The binder covers a mostly helical surface of the manganese transport regulator from Bacillota, where hydrophobic side chains lie among charged and polar ones. It is a 78-residue minibinder with two helices.

Target sequence: MLSPSLEDYLEEIYRFSLASGVVRVTDISKKLGVSLPSVSKALQKLNNQGYINYRPYEEILLTDQGCQKGSYLVERNQMLQEFLFLIQSQCDVSAETEAIEHYISDSTIQALHQLVGFFKENPTCYDNFLCFKEVKDEAKDLINI

Starting binder: QSPPEREYERTSRRYKRAKRRFRRAARRARRARLRSGDPGDPRVIAAELAARRAARRRHEALMEFLEALREYQESQYQ

Here is the predicted structure of the unmutated complex.
């Protein structure tokens, strides 16, 4: 089971691998805003747990397990951001997603993914949700006059 | 500023405008229903059709914004 910190590292490794095919320690360090030694330590832990194959001064390569987990982490992050936009949360969506994503159970992530898909594929149902919110928001504004 | 970033910002502004327009149209439709009390009133029907058009435009703007967000985030790995 990956810690929240290691999940962040694996997610970034997967995103770089998908985009350019090459994963560099320096790119991870810059993206996460952490030192090169910190990246090296995280890569060693990911290697020891079977998510990547890594040796110093060699390419960082995802294992099959690493690809499966990395893909899930990226999809989870994207879905949570879409969820927060769909429900019209007033939050900083990126920051809030990063704060909560590691602590939500897989079964809840699955349920949220289905709800997001349902709203995206059923605009009429989503309109009903938004109309419900608008009535509640108007009542709240009148009370706060 | 990169092309994906420009598109993300453009679609974000479009989505915000479309949300605002939908809120106004929905409020006007609700008020028309309350004033008339008759769902067959031509004024109520017209206001509800306008709200539905605004809802479709907001939904399209949302989908474009979410796609632009995804592309912008992916571009940061190039």
């Amino acid at each position: 089971m990956l810690s929240p910190s290691l999940e962040d590292y694996l997610e970034e490794i997967y995103r770089f691998s998908l985009a350019s095919g090459v994963v560099r320690v320096t790119d991870i360090s810059k993206k996460l805003g952490v030192s090169l030694p910190s990246v090296s330590k995280a890569l060693q832990k990911l290697n020891n747990q079977g998510y990547i194959n890594y040796r110093p001064y060699e390419e960082i390569l995802l294992t099959d397990q690493g690809c499966q987990k990395g893909s899930y982490l990226v999809e989870r992050n994207q879905m949570l951001q879409e969820f927060l936009f769909l429900i019209q949360s007033q939050c900083d969506v990126s920051a809030e997603t990063e704060a909560i994503e590691h602590y939500i159970s897989d079964s809840t992530i699955q349920a949220l993914h289905q709800l997001v898909g349902f709203f995206k594929e059923n605009p009429t149902c989503y309109d009903n949700f938004l109309c419900f919110k608008e009535v509640k928001d108007e009542a709240k504004d009148l009370i706060n006059i | 500023q990169s092309p994906p970033e420009r598109e993300y910002e453009r679609t974000s502004r479009r989505y915000k405008r479309a949300k605002r327009r939908f809120r106004r149209a929905a409020r006007r439709a609700r008020r028309a229903r309350l004033r008339s009390g008759d769902p067959g009133d031509p004024r109520v029907i017209a206001a509800e059709l306008a709200a539905r058009r605004a809802a479709r435009r907001r939904h399209e703007a949302l989908m474009e914004f979410l796609e632009a967000l995804r592309e912008y985030q992916e571009s940061q790995y190039q």

Every structure and outcome here is computed, so each verdict reflects a prediction rather than an experiment. Each candidate is built from and compared with the reference, the best design so far.

## Tyr15→Phe

The binder's Tyr15, in its first helix, only grazes the target's Phe85, Gln88 and Tyr126. Would Tyr15→Phe be predicted to mature affinity?

No, predicted affinity stays flat, and the reference is unchanged. Phe15 brushes Tyr126 alone. The hydroxyl it lacks was probably contributing little at this edge of the interface.

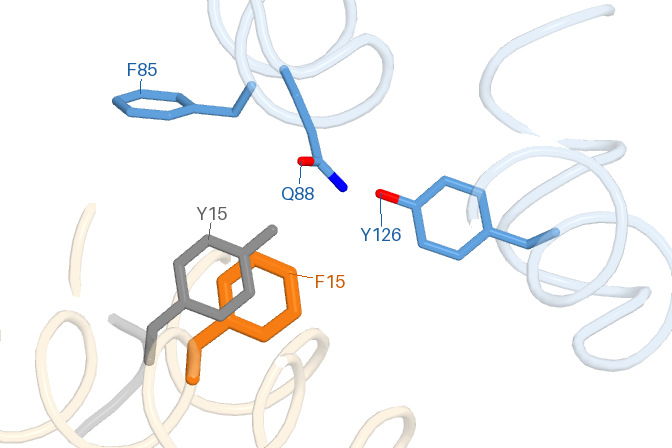
Tyr15→Phe beside the target's Phe85, Gln88 and Tyr126, with the old side chain gray, the new one orange and target residues blue. In every panel, a dashed line is a polar contact in that particular model; the text counts only contacts that most of the models share.

## Glu74→Arg/Tyr77→Trp

Near the end of the binder's second helix, Glu74 has no steady target contact. Tyr77 hydrogen-bonds to the target's Glu12 and rests against Glu12, Arg15, Phe16 and Lys31. True or false: would Glu74→Arg/Tyr77→Trp cost the binder some predicted binding?

True, predicted binding is lost, and the candidate is dropped. It cannot be placed on the target with confidence. Tryptophan may fit the tyrosine's site poorly, but the charge reversal at position 74 could also be responsible.

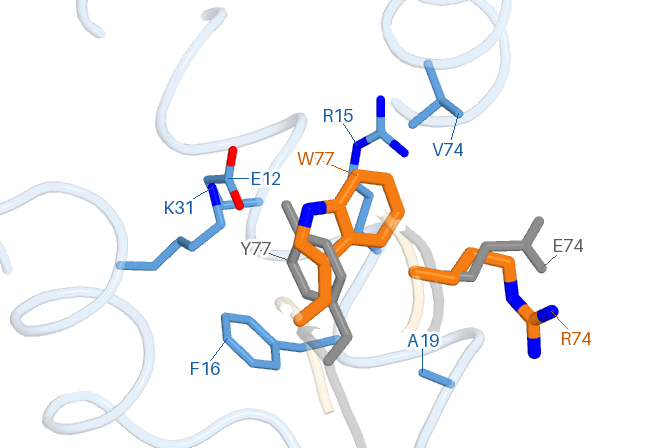
Glu74→Arg/Tyr77→Trp, laid onto the reference's pose, near the target's Glu12, Arg15, Phe16 and Lys31.

## Tyr77→Leu

The binder's Tyr77, with its bond to the target's Glu12 and its ring packing, now changes alone. Is predicted binding impaired by Tyr77→Leu?

Yes, it is impaired, and tyrosine stays. No reliable binding arrangement emerges. Leucine is hydrophobic but has neither a flat ring nor a hydroxyl, which suggests that greasiness alone does not satisfy this partly charged site.

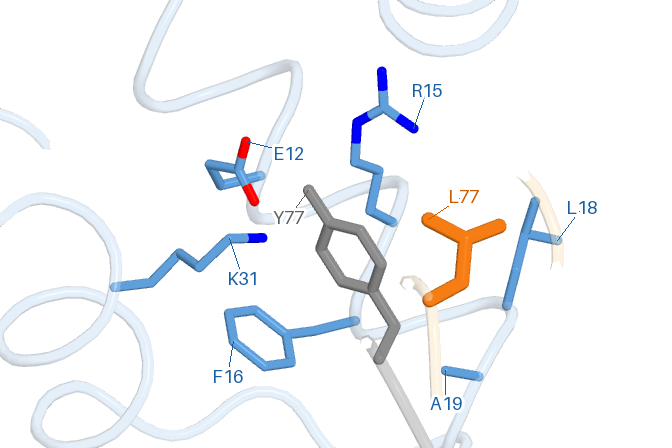
Tyr77→Leu near the target's Glu12, Arg15, Phe16 and Lys31.

## Gln78→Val

The binder's last residue, Gln78, lies just beyond the helix and lightly touches the target's Ala19. Would Gln78→Val count as affinity-maturing in the prediction?

No, computed affinity is about the same, so the substitution is not kept. Valine makes the same faint contact. A chain end is often mobile, and this one seems too loosely engaged for the swap to matter.

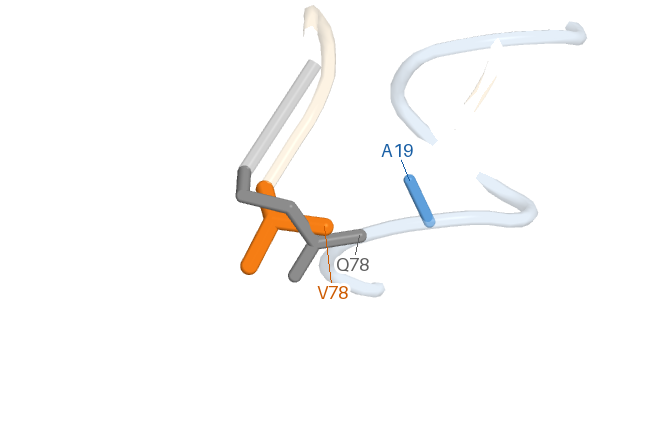
Gln78→Val on the binder, next to the target's Ala19.

## Tyr77→Gln

The binder's Tyr77 offers both a polar tip for the target's Glu12 and a broad face for Arg15, Phe16 and Lys31. True or false: is Tyr77→Gln expected to give up some binding?

True, expected binding falls, and the reference stands. The candidate's position on the target is uncertain. Glutamine can form hydrogen bonds but is shorter and has no ring. Taken with the leucine result, this suggests that the site needs tyrosine's combination of shape and polarity.

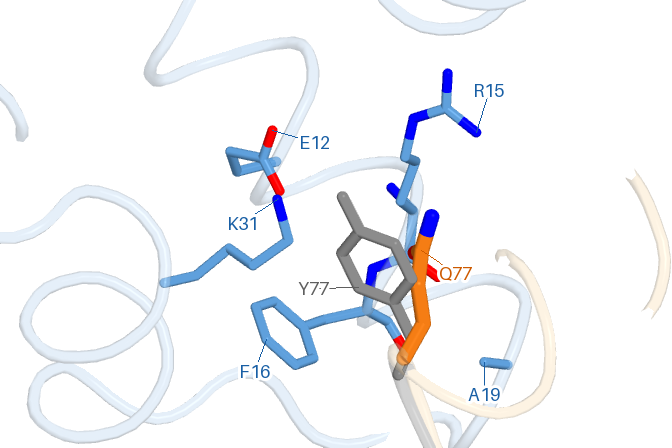
Tyr77→Gln, laid onto the reference's pose, near the target's Glu12, Arg15, Phe16 and Lys31.

## Ala55→Tyr

Ala55, in the binder's second helix, just reaches the target's Asp127. Does Ala55→Tyr impair modelled binding?

Yes, modelled binding weakens, and alanine is retained. The prediction offers no dependable complex to inspect. One plausible reading is that the helix runs too close to the target here to accommodate a large ring.

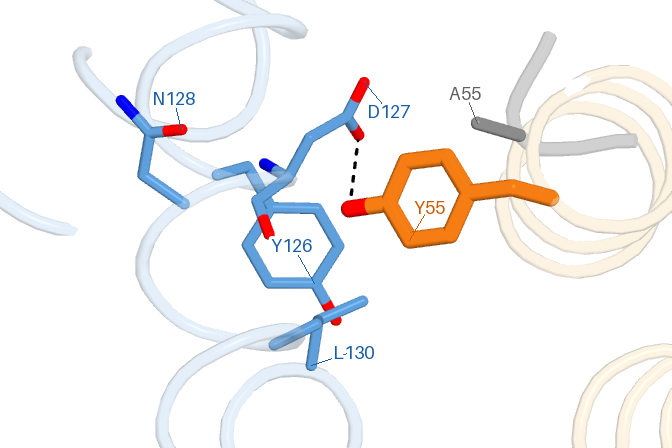
Ala55→Tyr near the target's Tyr126, Asp127, Asn128 and Leu130.

## Arg23→Glu

Arg23, in the binder's first helix, lies against the target's Glu134 and forms a salt bridge with it. Would Arg23→Glu be expected to mature affinity?

No, expected affinity holds level, and the reference remains. Glu23 puts a negative charge close to Glu134, and the binder's Arg27 loses its packing and salt bridge with the target's Glu138. The contacts look poorer than the outcome, perhaps because exposed salt bridges gain little over interacting with water.

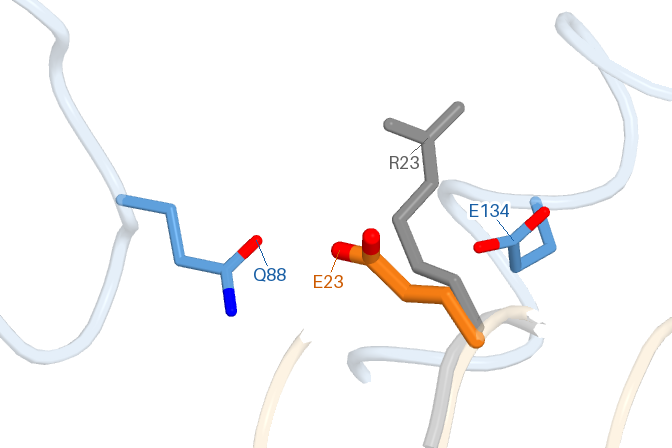
Arg23→Glu with the target's Gln88 and Glu134.

## Ala51→Met

Ala51, in the binder's second helix, makes no consistent contact with the target. True or false: would Ala51→Met reduce predicted binding?

False; predicted binding rises sharply, and this candidate becomes the reference. Met51 packs against the target's Cys131, and the binder shifts. Its Ala55 settles against the target's Asp127, and its Arg56 meets Pro123 and hydrogen-bonds to Thr124, while its Arg27 loses salt bridges to Glu134 and Glu138. A long, flexible, nonpolar side chain probably reaches surface that alanine leaves uncovered, though the new seating may share the credit.

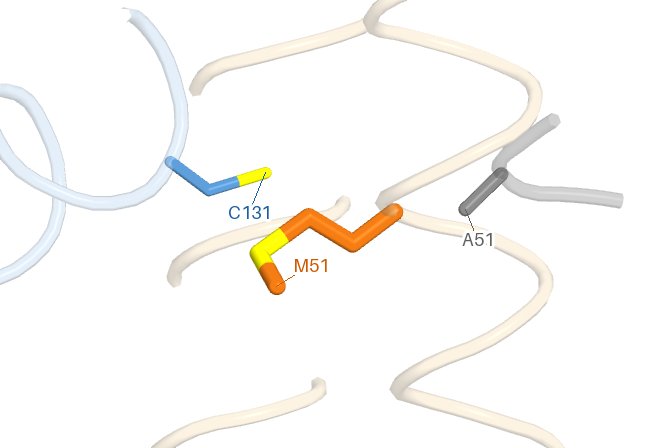
Ala51→Met beside the target's Cys131.

## Arg70→Gln

Farther along the second helix, the binder's Arg70 leans on the target's Gln78. Is computed binding impaired by Arg70→Gln?

Yes, computed binding is severely impaired, so arginine stays. Gln70 still packs there, and the local contact does not explain the drop. Elsewhere, the binder's Arg56 loses its bonds to the target's Thr124 and Asp127, and its His59 loses a hydrogen bond to the backbone of Phe119. Arginine's length or charge may help seat the whole helix.

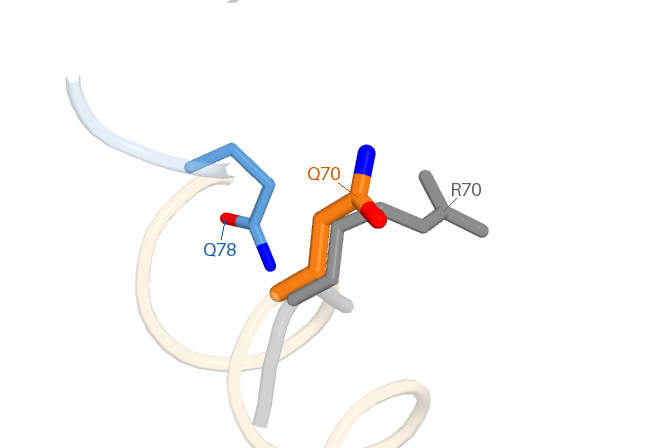
Arg70→Gln on the binder, beside the target's Gln78.

## Phe65→Val

The binder's Phe65, also in the second helix, packs against the target's Phe85. Would Phe65→Val be predicted to mature affinity?

No, it greatly erodes predicted affinity and is discarded. The binder no longer has a well-defined placement. Valine is too short to replace an aromatic ring and is less favorable in a helix, so the likely cost is a gap in the hydrophobic packing around Phe85.

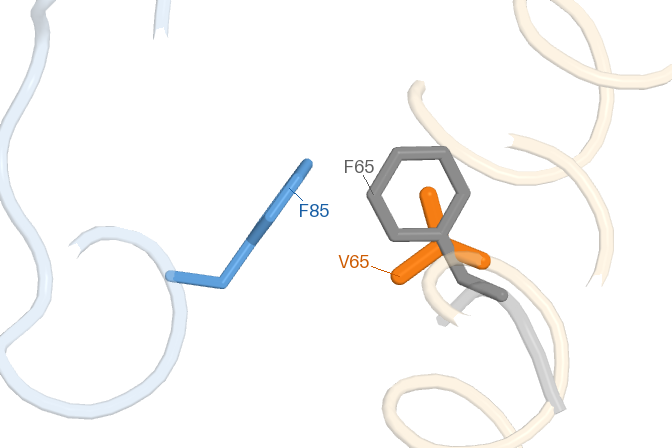
Phe65→Val next to the target's Phe85.

## Lys19→His

Lys19, in the binder's first helix, has no lasting target partner. True or false: would Lys19→His cost some modelled binding?

True, much of the modelled binding is lost, and lysine is kept. His19 does gain a hydrogen bond to the target's Gln88. However, the binder's Arg56 leaves the target's Pro123, and its His59 loses the bond to the Phe119 backbone. The new contact may come at the price of disturbing the second helix's fit.

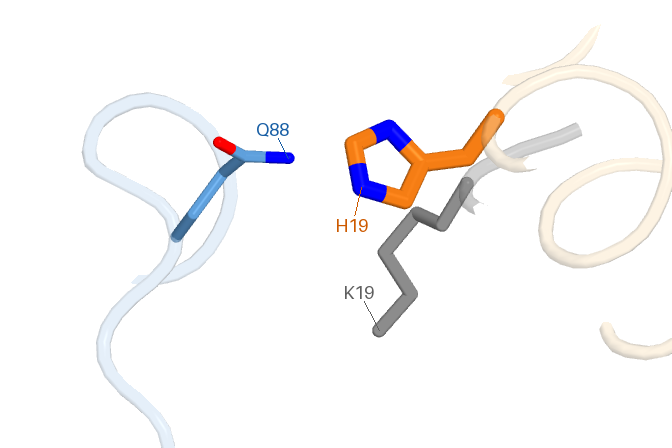
Lys19→His beside the target's Gln88.

## Arg23→Lys/Arg58→Phe

In the current reference, the binder's Arg23 only skims the target's Glu134. Its Arg58, in the second helix, hydrogen-bonds to the target's Gln88 and packs against Gln88 and Leu130. Is predicted binding impaired by Arg23→Lys/Arg58→Phe?

Not at all; it is strongly enhanced, and both substitutions enter the reference. Lys23 packs against Glu134 and forms a salt bridge with it. Phe58 keeps the packing on Gln88 and Leu130, while the binder's Lys19 now supplies a hydrogen bond to Gln88. A nonpolar ring plausibly suits Leu130 better than a charged group does, but neither substitution is tested alone, so the gain belongs to the pair.

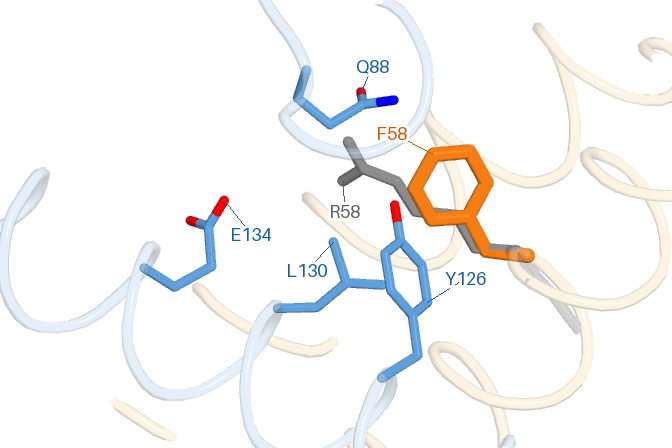
Arg58→Phe among the target's Gln88, Tyr126, Leu130 and Glu134.

## Leu62→Thr

The binder's Leu62, in the second helix, nestles against the target's Leu86 and Tyr126. Would Leu62→Thr be considered affinity-maturing in the model?

No, it erodes modelled affinity, and leucine remains. Thr62 scarcely reaches Leu86 and misses Tyr126, and hydrogen bonds from the binder's Lys19, Arg56 and His59 disappear. A small polar side chain probably underfills this hydrophobic spot.

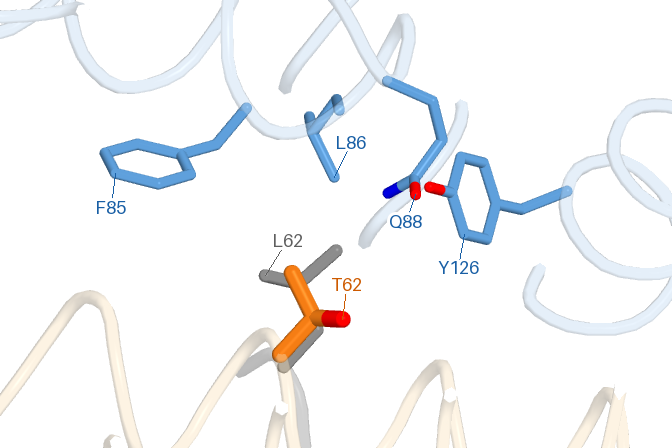
Leu62→Thr among the target's Phe85, Leu86, Gln88 and Tyr126.

## His59→Ile

The binder's His59, in the second helix, hydrogen-bonds to the backbone of the target's Phe119 and packs against Pro123 and Tyr126. True or false: would His59→Ile lower expected binding?

True, expected binding declines, and the candidate is set aside. Ile59 packs against the target's Tyr126, Asp127 and Leu130 but gives up Pro123 and the backbone bond. A new salt bridge from the binder's Arg52 to Asp127 does not make up the difference. This position seems to favor a side chain with a polar end.

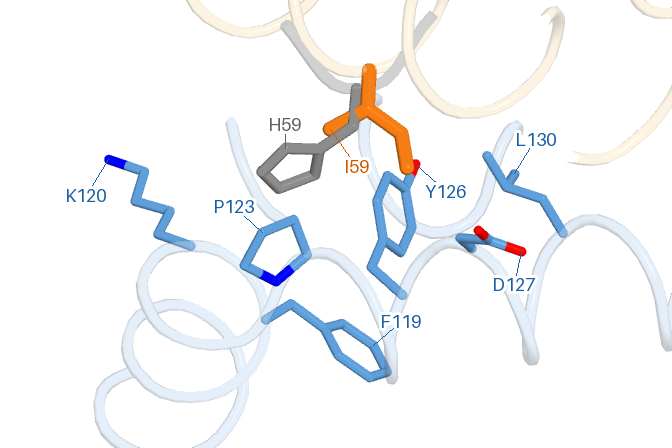
His59→Ile near the target's Phe119, Pro123, Tyr126, Asp127 and Leu130.

## His59→Arg

The binder's His59 again starts from its contacts with the target's Phe119, Pro123 and Tyr126. Does His59→Arg impair predicted binding?

No, predicted binding improves, and Arg59 joins the reference. It keeps the packing on Pro123 and Tyr126 and adds packing and a salt bridge with the target's Asp127, although the binder's Arg56 loses its contacts in that area. Arginine gives up the backbone bond just as isoleucine does, so that bond appears replaceable. Its advantage is probably a long stem for packing combined with a charged tip.

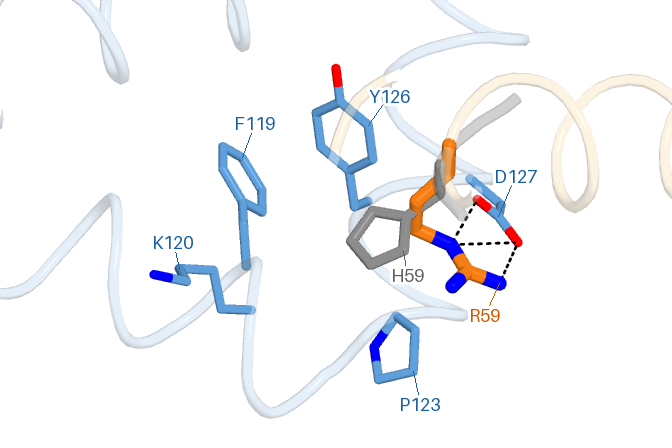
His59→Arg near the target's Phe119, Pro123, Tyr126 and Asp127.

## Arg30→Leu

Arg30, in the binder's first helix, packs against the target's Glu138 and forms a salt bridge with it. Would Arg30→Leu be predicted to mature affinity?

Yes, predicted affinity rises, and the substitution is carried forward. Leu30 covers the target's Glu138, Ala139 and Leu142, while the binder's Lys23 and Arg27 take up salt bridges with Glu138. The likely benefit is added hydrophobic contact, with neighbors taking over the charge pairing.

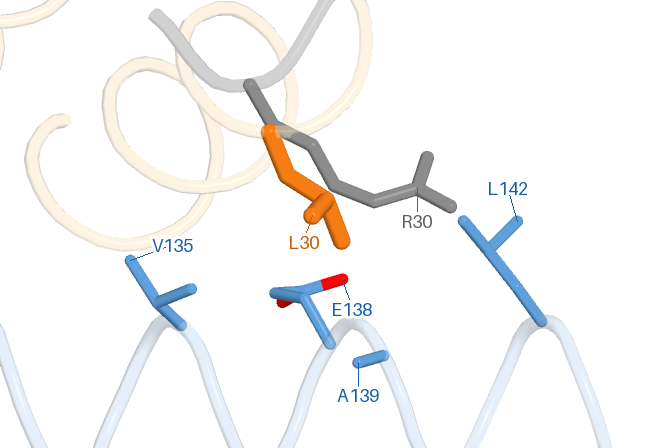
Arg30→Leu beside the target's Val135, Glu138, Ala139 and Leu142.

## What this target wants

The best design carries Arg23→Lys/Arg30→Leu/Ala51→Met/Arg58→Phe/His59→Arg. It is predicted to bind far better than the starting binder, with a confidently modelled interface.

Final binder: QSPPEREYERTSRRYKRAKRRFKRAARRALRARLRSGDPGDPRVIAAELAMRRAARRFREALMEFLEALREYQESQYQ

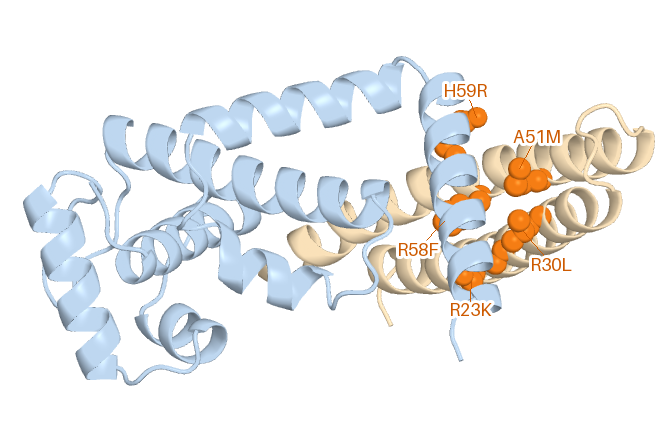
The whole final complex, with the target pale blue, the binder pale orange and the side chains that differ from the start as orange spheres.

The predictions favor a hydrophobic center, with the binder's Leu62, Phe65, Leu66 and Leu69 gathered around the target's Phe85, and Leu62 also reaching Leu86 and Tyr126. Nonpolar coverage extends from the binder's Met51 to the target's Cys131 and Val135, and from its Leu30 to Ala139 and Leu142. The binder's Phe58, favored together with Lys23, covers the target's Leu130.

Around that center, they favor side chains that combine packing with polarity. The binder's Tyr77 suits the target's Glu12, Arg15, Phe16 and Lys31, and its Arg59 suits Pro123, Tyr126 and Asp127. The binder's Lys23 and Arg27 complement the target's Glu134 and Glu138, though salt bridges alone are a poor guide to the outcome. Arg70 and Lys19 on the binder are worth keeping, even if the reasons are less clear.

The predictions argue against shrinking binder positions 62 or 65, putting a large ring at 55, using isoleucine at 59 or replacing Tyr77. Binder positions 15 and 78 tolerate the substitutions tried, with no predicted gain.